The target is a DUF6694 family lipoprotein from Proteus.

Target sequence: MKKFLTVAVLSLFLIGCGEAKFKASSTDEIKQSMQLMKEELPAEQFAQLQKAVLKAMFEVGSTKGSDQEKQQLFKDKLDGKTAKEIIEMAEKK

Starting antibody Fv, numbered sequentially along each chain: VH: EVQLVESGGGLVQPGRSLKLSCLASGSDLFFFIYKWIRQAPGKGLEWVASIFNDDEDTYYADTVKGRFTISRDNARNTLYLQMTSLRSEDTALYYCAAQHFFPRGFGKEFWGPGTVVTVSS VL: EIVLTQSPTTMAASPGEKVTLNCLASSSVSKPTWYQQKSGASPKLWIYGTLNRASGVPNRFSGSGSGTSYSLAISSMEAEDVATYYCLHFYEFLSETFGAGTKLELK

Predicted structure:
């Protein structure tokens, strides 16, 4: 557990200057952001990102509102954030 | 729009193995939650397994843990259910389902017509 | 683990009647989901997040509830609403449990 996590975290920090930011204004941008982050992150950290994005999706889906309002809420949660920020946000909830 | 078609069902003896396939076609196949759900004759729905994009995010019902394995081949857009140590209780119509991940399709799910598995001596 | 108990097991309603289907959880749950299944067809997502209608679901359907007690309501029964309705609970998003279903018939 802890040793693999430690190596992955250190590798990310040592490499991670200029980290990609999640773009969530459209479905195409979301797909591109996920694909970019899949290529940049270790598999375990990308899985954490996927779970964090999924958690945000279920939280947004639980709200009352139109598809457009839900899309805006999803954008508000994720747009402009790094993968690390998104993962940390999901862990605090 | 997504279409799902299951295959690989059939009649098998208890203790044997069977592998089900679910072919996905359509647009925007990236980032779906894929599931297997079964329904025994005259009975209700039972969730079997889910996968979120790869082997590291797999989940199983207690009734199938250790016997069934869900997996994906993204290059072929195919979902699998490997079933081993089959029991008569596993007799059911097995559905493949895909839950939309992104906000535009939120509130949509796609289901196949199912494939029949019969486990009998 | 959470058990979902649906009641009644079978219900009949005349056209125009209000229908209420119940789902009782063995412990507190949040945001249960409902499915509609017509005879001989695959299930369809119907209500999600307790109160949201899935795409294409008529406005006469609504969901409500909190804690352990949840309902799916039809404000005015129509013949096309004949189906079995299942409630569902998600554990940690991806693990699921269905109720046994309520069969709704036309009277």
């Amino acid at each position: 557990m802890k040793k693999f996590l430690t190596v992955a975290v250190l590798s990310l920090f040592l490499i991670g200057c200029g980290e990609a930011k999640f773009k969530a204004s459209s479905t195409d941008e979301i797909k591109q952001s996920m694909q970019l982050m899949k290529e940049e992150l270790p598999a375990e950290q990308f899985a954490q990102l996927q779970k964090a994005v999924l958690k945000a999706m279920f939280e947004v889906g639980s709200t009352k509102g139109s598809d457009q309002e839900k899309q805006q809420l999803f954008k508000d949660k994720l747009d402009g954030k790094t993968a690390k920020e998104i993962i940390e946000m999901a862990e605090k909830k | 729009e997504v279409q799902l078609v299951e295959s690989g069902g059939g009649l098998v003896q208890p203790g044997r193995s069977l592998k089900l396939s679910c072919l996905a076609s359509g647009s925007d196949l990236f980032f779906f939650i894929y599931k297997w759900i079964r329904q025994a004759p005259g009975k209700g729905l039972e969730w079997v397994a889910s996968i979120f994009n790869d082997d590291e995010d797999t989940y199983y019902a207690d009734t199938v843990k250790g016997r069934f394995t869900i997996s994906r081949d993204n290059a072929r857009n195919t979902l699998y259910l490997q079933m081993t140590s089959l029991r008569s209780e596993d007799t059911a119509l097995y559905y493949c389902a895909a839950q939309h991940f992104f906000p535009r399709g939120f509130g949509k799910e796609f289901w196949g017509p199912g494939t029949v598995v019969t486990v009998s001596s | 683990e959470i058990v979902l108990t649906q009641s009644p097991t079978t219900m009949a309603a005349s056209p125009g009647e209000k229908v209420t289907l119940n789902c009782l959880a063995s412990s507190s749950v949040s945001k249960p989901t409902w499915y509609q299944q017509k005879s001989g067809a695959s299930p369809k997502l119907w209500i999600y997040g307790t109160l949201n209608r899935a795409s294409g679901v008529p406005n006469r359907f609504s969901g409500s509830g909190s804690g352990t007690s949840y309902s799916l309501a039809i404000s005015s029964m129509e013949a096309e609403d004949v189906a079995t309705y299942y409630c569902l609970h998600f554990y940690e998003f991806l693990s699921e449990t269905f109720g046994a279903g309520t069969k709704l018939e036309l009277k």

All structures and binding effects described here are computed, and none has been measured.

The first trial combines heavy-chain I33L and Y59F, and ranks about level with the starting design. Leucine keeps the isoleucine's contact with target F58 but loses L54. Removing the Y59 hydroxyl costs a hydrogen bond to target K51, which light-chain F93 now leans against. The start remains the running best.

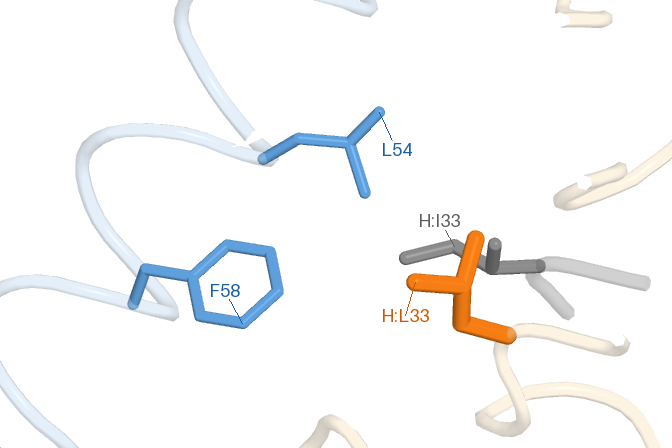
Heavy-chain I33L beside target L54 and F58, with the old side chain gray, the new one orange and target residues blue. Only one of the repeated predictions is pictured each time, with dashes for its possible hydrogen bonds; only those that persist from model to model count as bonds in the text.

Heavy-chain D28S with F101R ranks worse. D28 had formed a salt bridge with target K31, and F101 had rested on target L54. The variant cannot be placed reliably, so its contacts are unknown. Losing an ion pair or putting a charge against leucine could each be responsible.

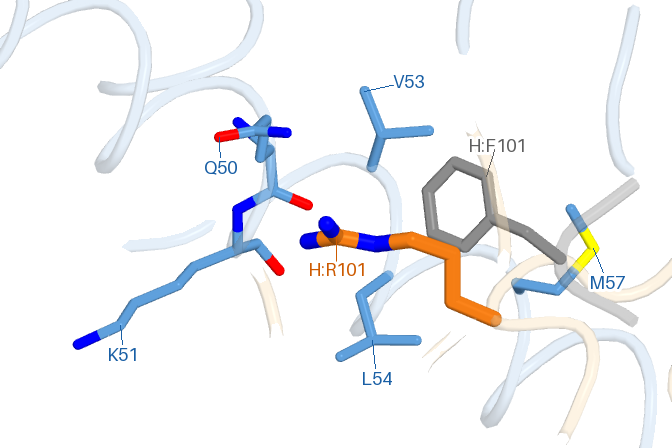
Heavy-chain F101R laid onto the earlier pose, near target Q50, L54 and M57.

Heavy-chain F52T plus light-chain G49N leaves the prediction essentially unchanged. The smaller threonine still reaches target L54 but gives up Q50, while the asparagine hydrogen-bonds to the backbone of target G61 and contacts S62. The loss and gain may offset each other.

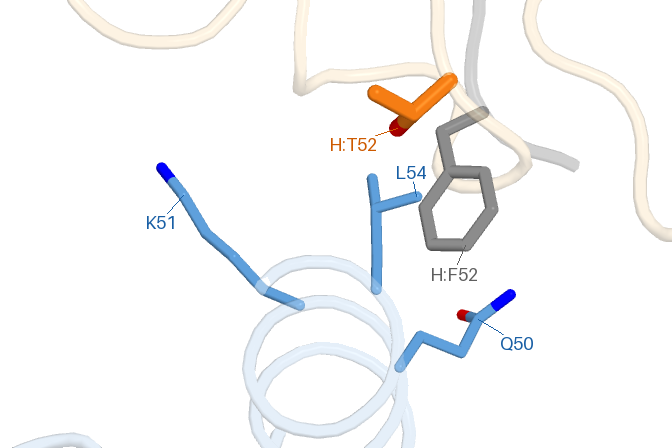
Heavy-chain F52T with target Q50, K51 and L54.

Pairing heavy-chain N53L with light-chain Y48E also makes little difference to the ranking. Leucine finds target M34, a suitable nonpolar partner, where asparagine only grazed Q50. Glutamate keeps neither the tyrosine's contact with target G61 nor its hydrogen bond to K70, and nearby light-chain contacts with target S62 and K64 disappear.

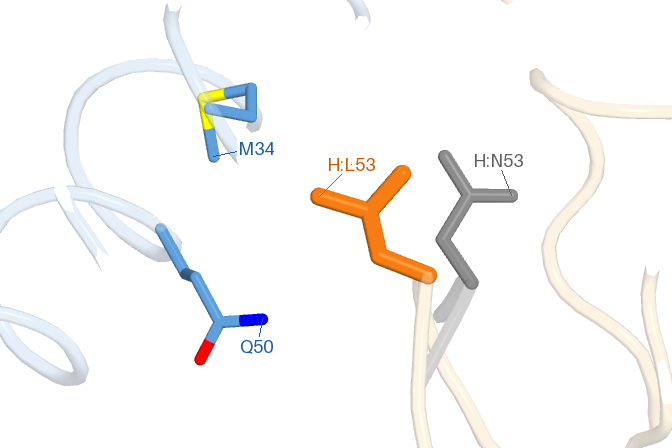
Heavy-chain N53L near target M34 and Q50, with the old binder laid onto the new pose.

Heavy-chain G105F, in CDR-H3, is neither favored nor disfavored by the calculation. Neither residue holds a stable contact with the target, and a ring presumably offers little without a surface to cover.

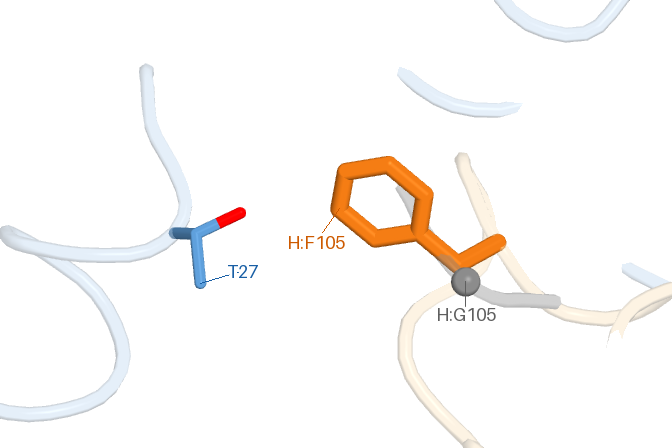
Heavy-chain G105F and target T27.

In the same loop, heavy-chain P103D comes out behind in the prediction. Proline had nestled against target Q71 and F74, whereas the variant has no dependable pose. Aspartate probably suits that aromatic neighborhood poorly, and it also removes proline's restraint on the backbone.

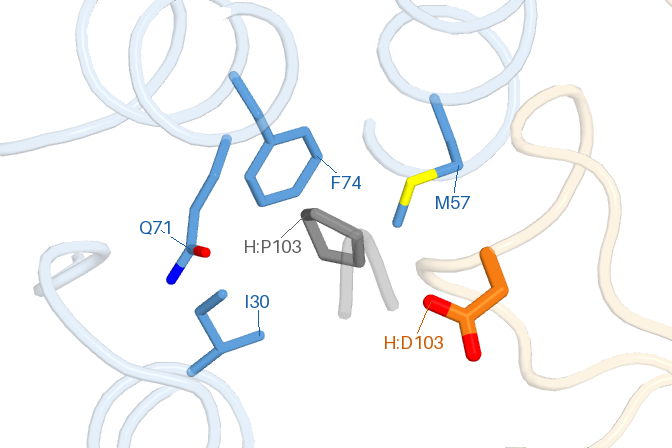
Heavy-chain P103D laid onto the earlier pose, among target I30, M57, Q71 and F74.

Heavy-chain Y59M is predicted to bind about as well as the running best. Methionine cannot replace the hydrogen bond to target K51. Elsewhere, heavy-chain R104 gains a hydrogen bond to target Q71, and light-chain Y48 loses its bond to target K70.

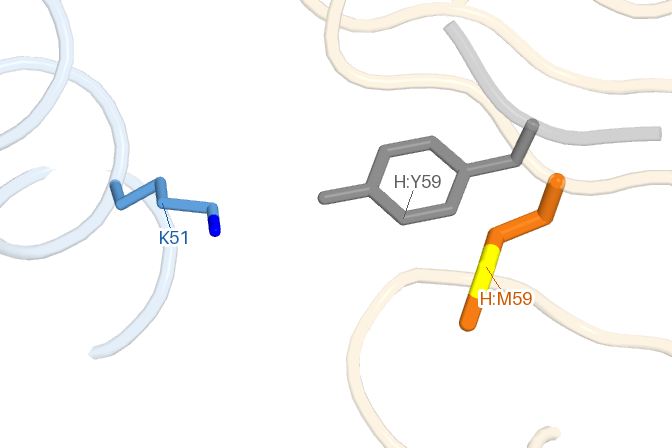
Heavy-chain Y59M beside target K51.

Tried alone, light-chain G49N ranks about the same. Glycine only skimmed target S62, and asparagine again bonds to the target's G61 backbone. The bond from light-chain Y48 to target K70 goes, however, so one polar contact may simply replace another.

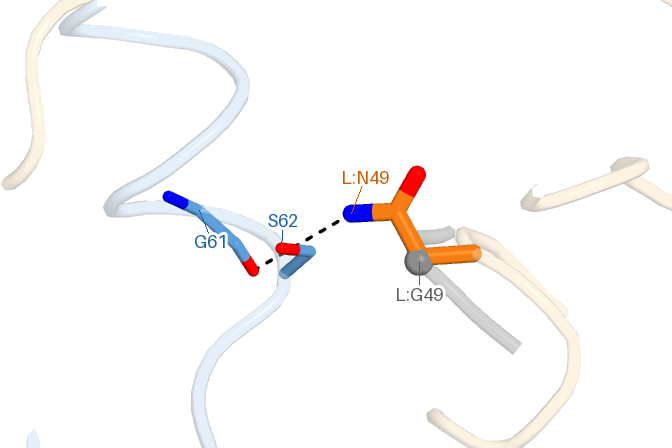
Light-chain G49N with target G61 and S62.

Heavy-chain F101Y together with light-chain Y48F brings no clear change. Tyrosine at 101 keeps target L54 and extends to M57, so an aromatic ring still fits there. Phenylalanine at 48 lacks the hydroxyl that bonded to target K70 and only brushes G61.

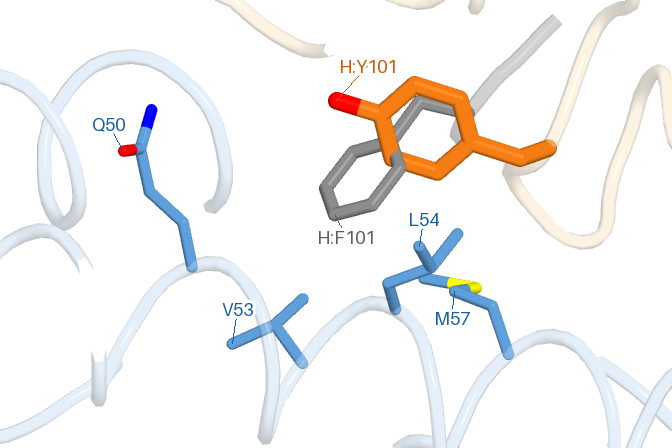
Heavy-chain F101Y beside target Q50, V53, L54 and M57.

With heavy-chain Y59N, the ranking again holds steady. The short amide makes no lasting target contact, and contacts around target F58 reshuffle. Phenylalanine, methionine and asparagine have all been tolerated here, suggesting that the bond to target K51 contributes little in the starting design.

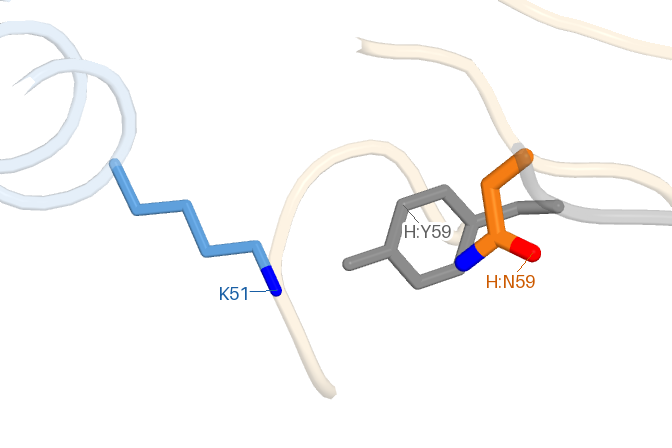
Heavy-chain Y59N and target K51.

Heavy-chain E56I with light-chain K31Y ranks far better and becomes the running best. The light-chain lysine had contacted target S62, while tyrosine lies against F58 and G61, where an exposed ring and a glycine offer a broad surface. Heavy-chain F101 also gains target F58, and heavy-chain F106 reaches target V60 and K70, although heavy-chain I33 and light-chain F93 let go of F58. Position 56 goes from grazing target A43 to no stable contact. The tyrosine is the more visible explanation, but neither mutation is tested alone.

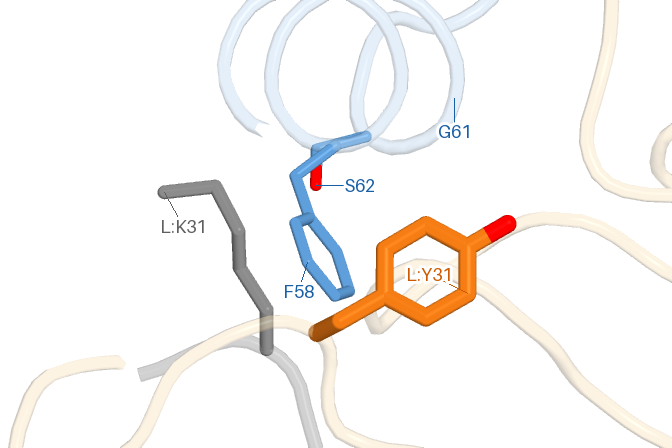
Light-chain K31Y with target F58, G61 and S62.

On this background, heavy-chain G105F and G107E are disfavored by the calculation. The phenylalanine merely brushes target T27, where glycine had brushed D67. Position 107, previously without a stable contact, now puts a negative charge near target D67. Repulsion is a plausible cause, since G105F alone was neutral, though in the earlier background.

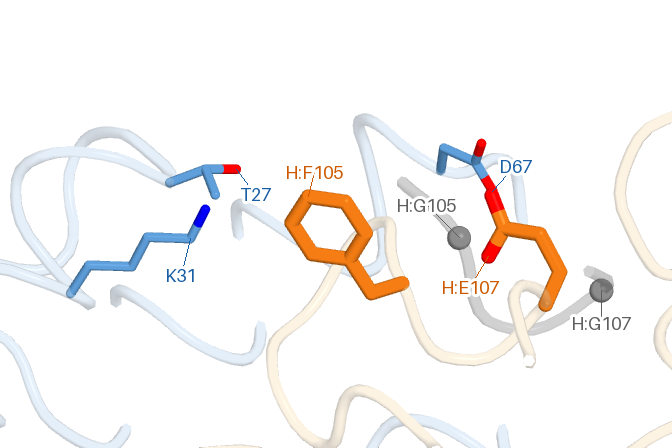
Heavy-chain G107E and G105F with target T27, K31 and D67.

Heavy-chain F30D plus F102T comes out ahead in the prediction, and both are carried forward. F30 had covered target K31 and M34, and F102 had covered target I30, M57 and F74. Their replacements make little contact, but the pose shifts: heavy-chain F31 gains target L54, P103 trades target Q71 for I30, and Y59 bonds to target K51. Shedding bulk may let neighbors seat better, though the lost contacts alone would not suggest an improvement.

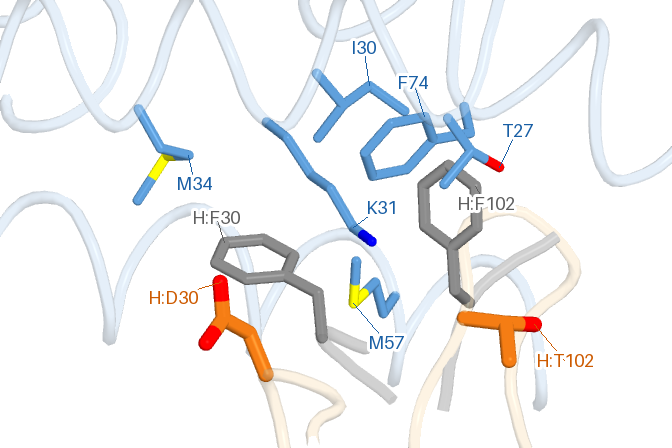
Heavy-chain F102T and F30D near target I30, K31, M34, M57 and F74.

Heavy-chain I33V is predicted to bind better and joins the running best. Valine, one carbon shorter, largely withdraws from target L54. Heavy-chain P103 regains target Q71, heavy-chain R104 meets target K70 and light-chain L94 reaches target F58, while heavy-chain F106 leaves target G61. The benefit belongs to this mutation and seems indirect, perhaps from giving the surrounding loops room to settle.

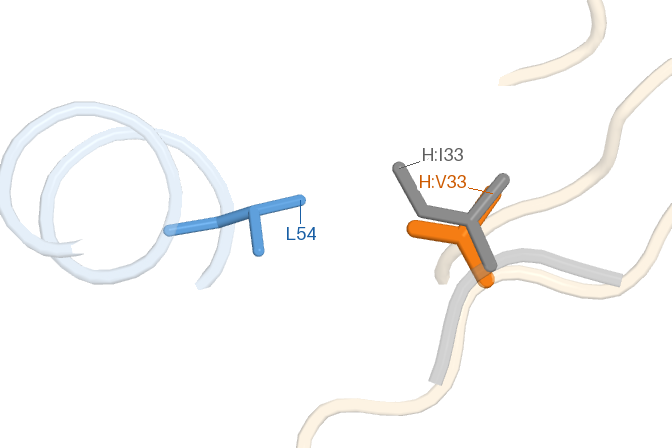
Heavy-chain I33V beside target L54.

Heavy-chain F101L with light-chain L94N ranks far worse. Leucine at 101 retains target L54 and M57 but misses F58, and asparagine at 94 also leaves F58, just grazing K51. Heavy-chain N53 and I56 lose contacts with target A47 as well. A new salt bridge from heavy-chain R104 to target D67 does not rescue the pair, which suggests that nonpolar cover over F58 matters more.

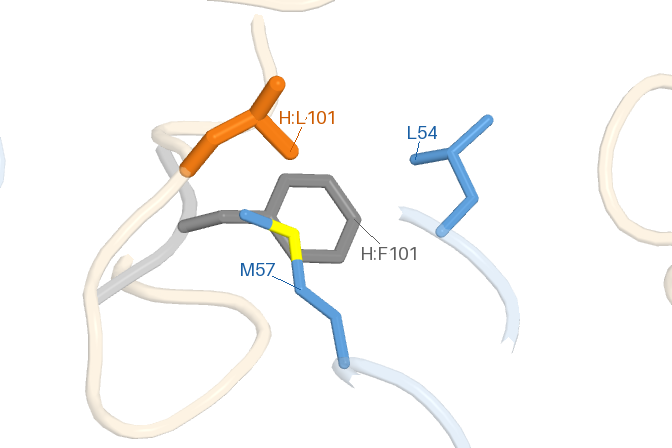
Heavy-chain F101L near target L54 and M57, with the old binder laid onto the new pose.

The calculation strongly disfavors heavy-chain P103G combined with light-chain F90Y. Proline's contacts with target I30, Q71 and F74 give way to a backbone hydrogen bond to Q71, while position 90 stays on target F58. The pose moves, heavy-chain F31 loses target M34, V53 and M57, and heavy-chain D30 approaches the like-charged target D28. Losing proline's shape and rigidity would fit the earlier P103D result, but the added hydroxyl could also contribute.

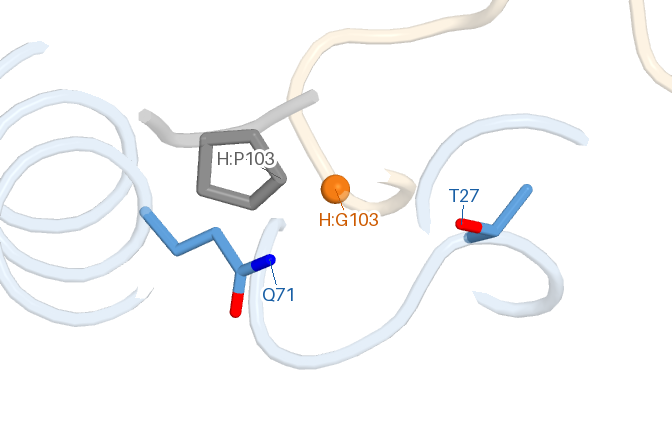
Heavy-chain P103G near target T27 and Q71, with the old binder laid onto the new pose.

Heavy-chain N53I and T102F come out far behind in the prediction. Isoleucine cannot make the hydrogen bonds that N53 now forms with target Q50 and the A47 backbone; N53L was tolerated when those bonds were absent. The ring at 102 recovers target I30 and M57, but the pose shifts and heavy-chain F31 again loses target M34, V53 and M57. The two rings may compete for that patch.

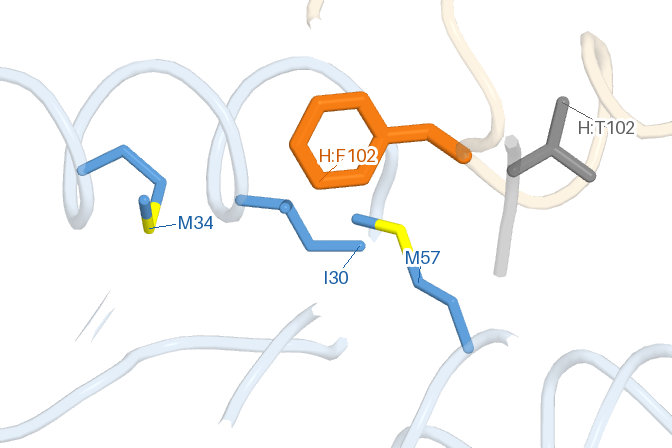
Heavy-chain T102F with target I30, M34 and M57.

Heavy-chain G105S with F106L is predicted to bind far worse. Glycine had lain lightly along target M57, V60 and G61, and serine holds no stable contact. Position 106 moves from target F58 to M57, and heavy-chain N53 loses contacts with target A47 and Q50. Uncovering F58 may again be costly, even though heavy-chain D28 regains its salt bridge to target K31.

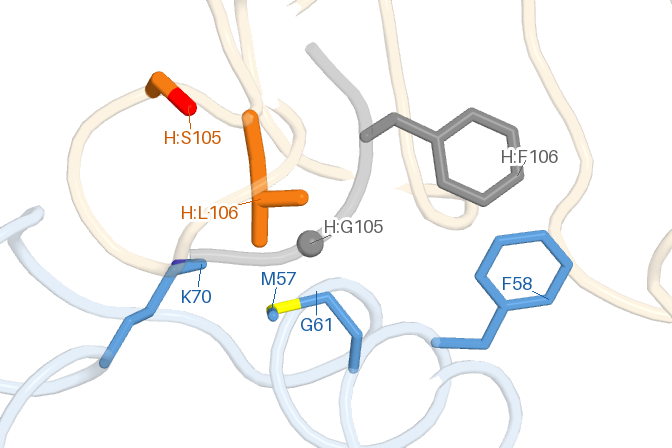
Heavy-chain F106L and G105S with target M57, F58, G61 and K70.

The best design overall carries heavy-chain F30D, I33V, E56I and F102T with light-chain K31Y. It ranks far better than the start and has a confidently predicted interface.

Final sequence: VH: EVQLVESGGGLVQPGRSLKLSCLASGSDLDFFVYKWIRQAPGKGLEWVASIFNDDIDTYYADTVKGRFTISRDNARNTLYLQMTSLRSEDTALYYCAAQHFTPRGFGKEFWGPGTVVTVSS VL: EIVLTQSPTTMAASPGEKVTLNCLASSSVSYPTWYQQKSGASPKLWIYGTLNRASGVPNRFSGSGSGTSYSLAISSMEAEDVATYYCLHFYEFLSETFGAGTKLELK

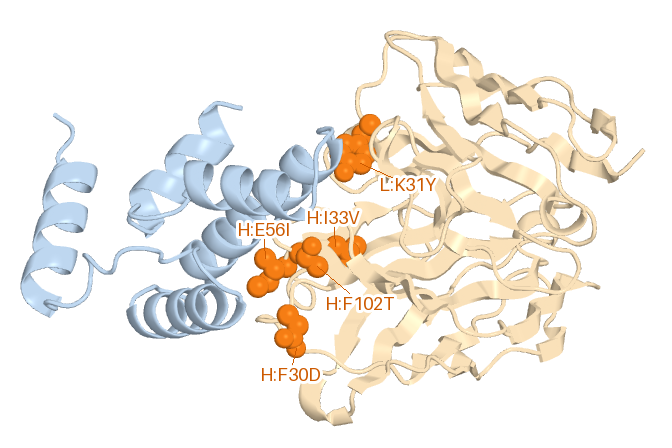
The final complex, with the target pale blue, the binder pale orange and side chains that differ from the start as orange spheres.

The predictions favor aromatic and nonpolar cover over the target's helical L54, M57 and F58 patch. Heavy-chain F101 and F106 and light-chain Y31, F90, F93 and L94 surround F58, and heavy-chain F31 spans target M34, V53, L54 and M57. Proline is favored at heavy-chain 103, against target I30, Q71 and F74. Bulk is not favored everywhere: valine is preferred at heavy-chain 33, and smaller polar residues at 30 and 102 are preferred as a pair.

Around that patch, the modelled interface uses polar side chains. Heavy-chain N53 bonds to target A47 and Q50, heavy-chain D57 pairs with target K51, and light-chain N52 bonds to target G61, T63 and K70. Although the evidence comes mostly from paired mutations, the predictions argue against stripping cover from target F58, replacing heavy-chain P103, crowding heavy-chain F31 or placing an acidic side chain beside target D67.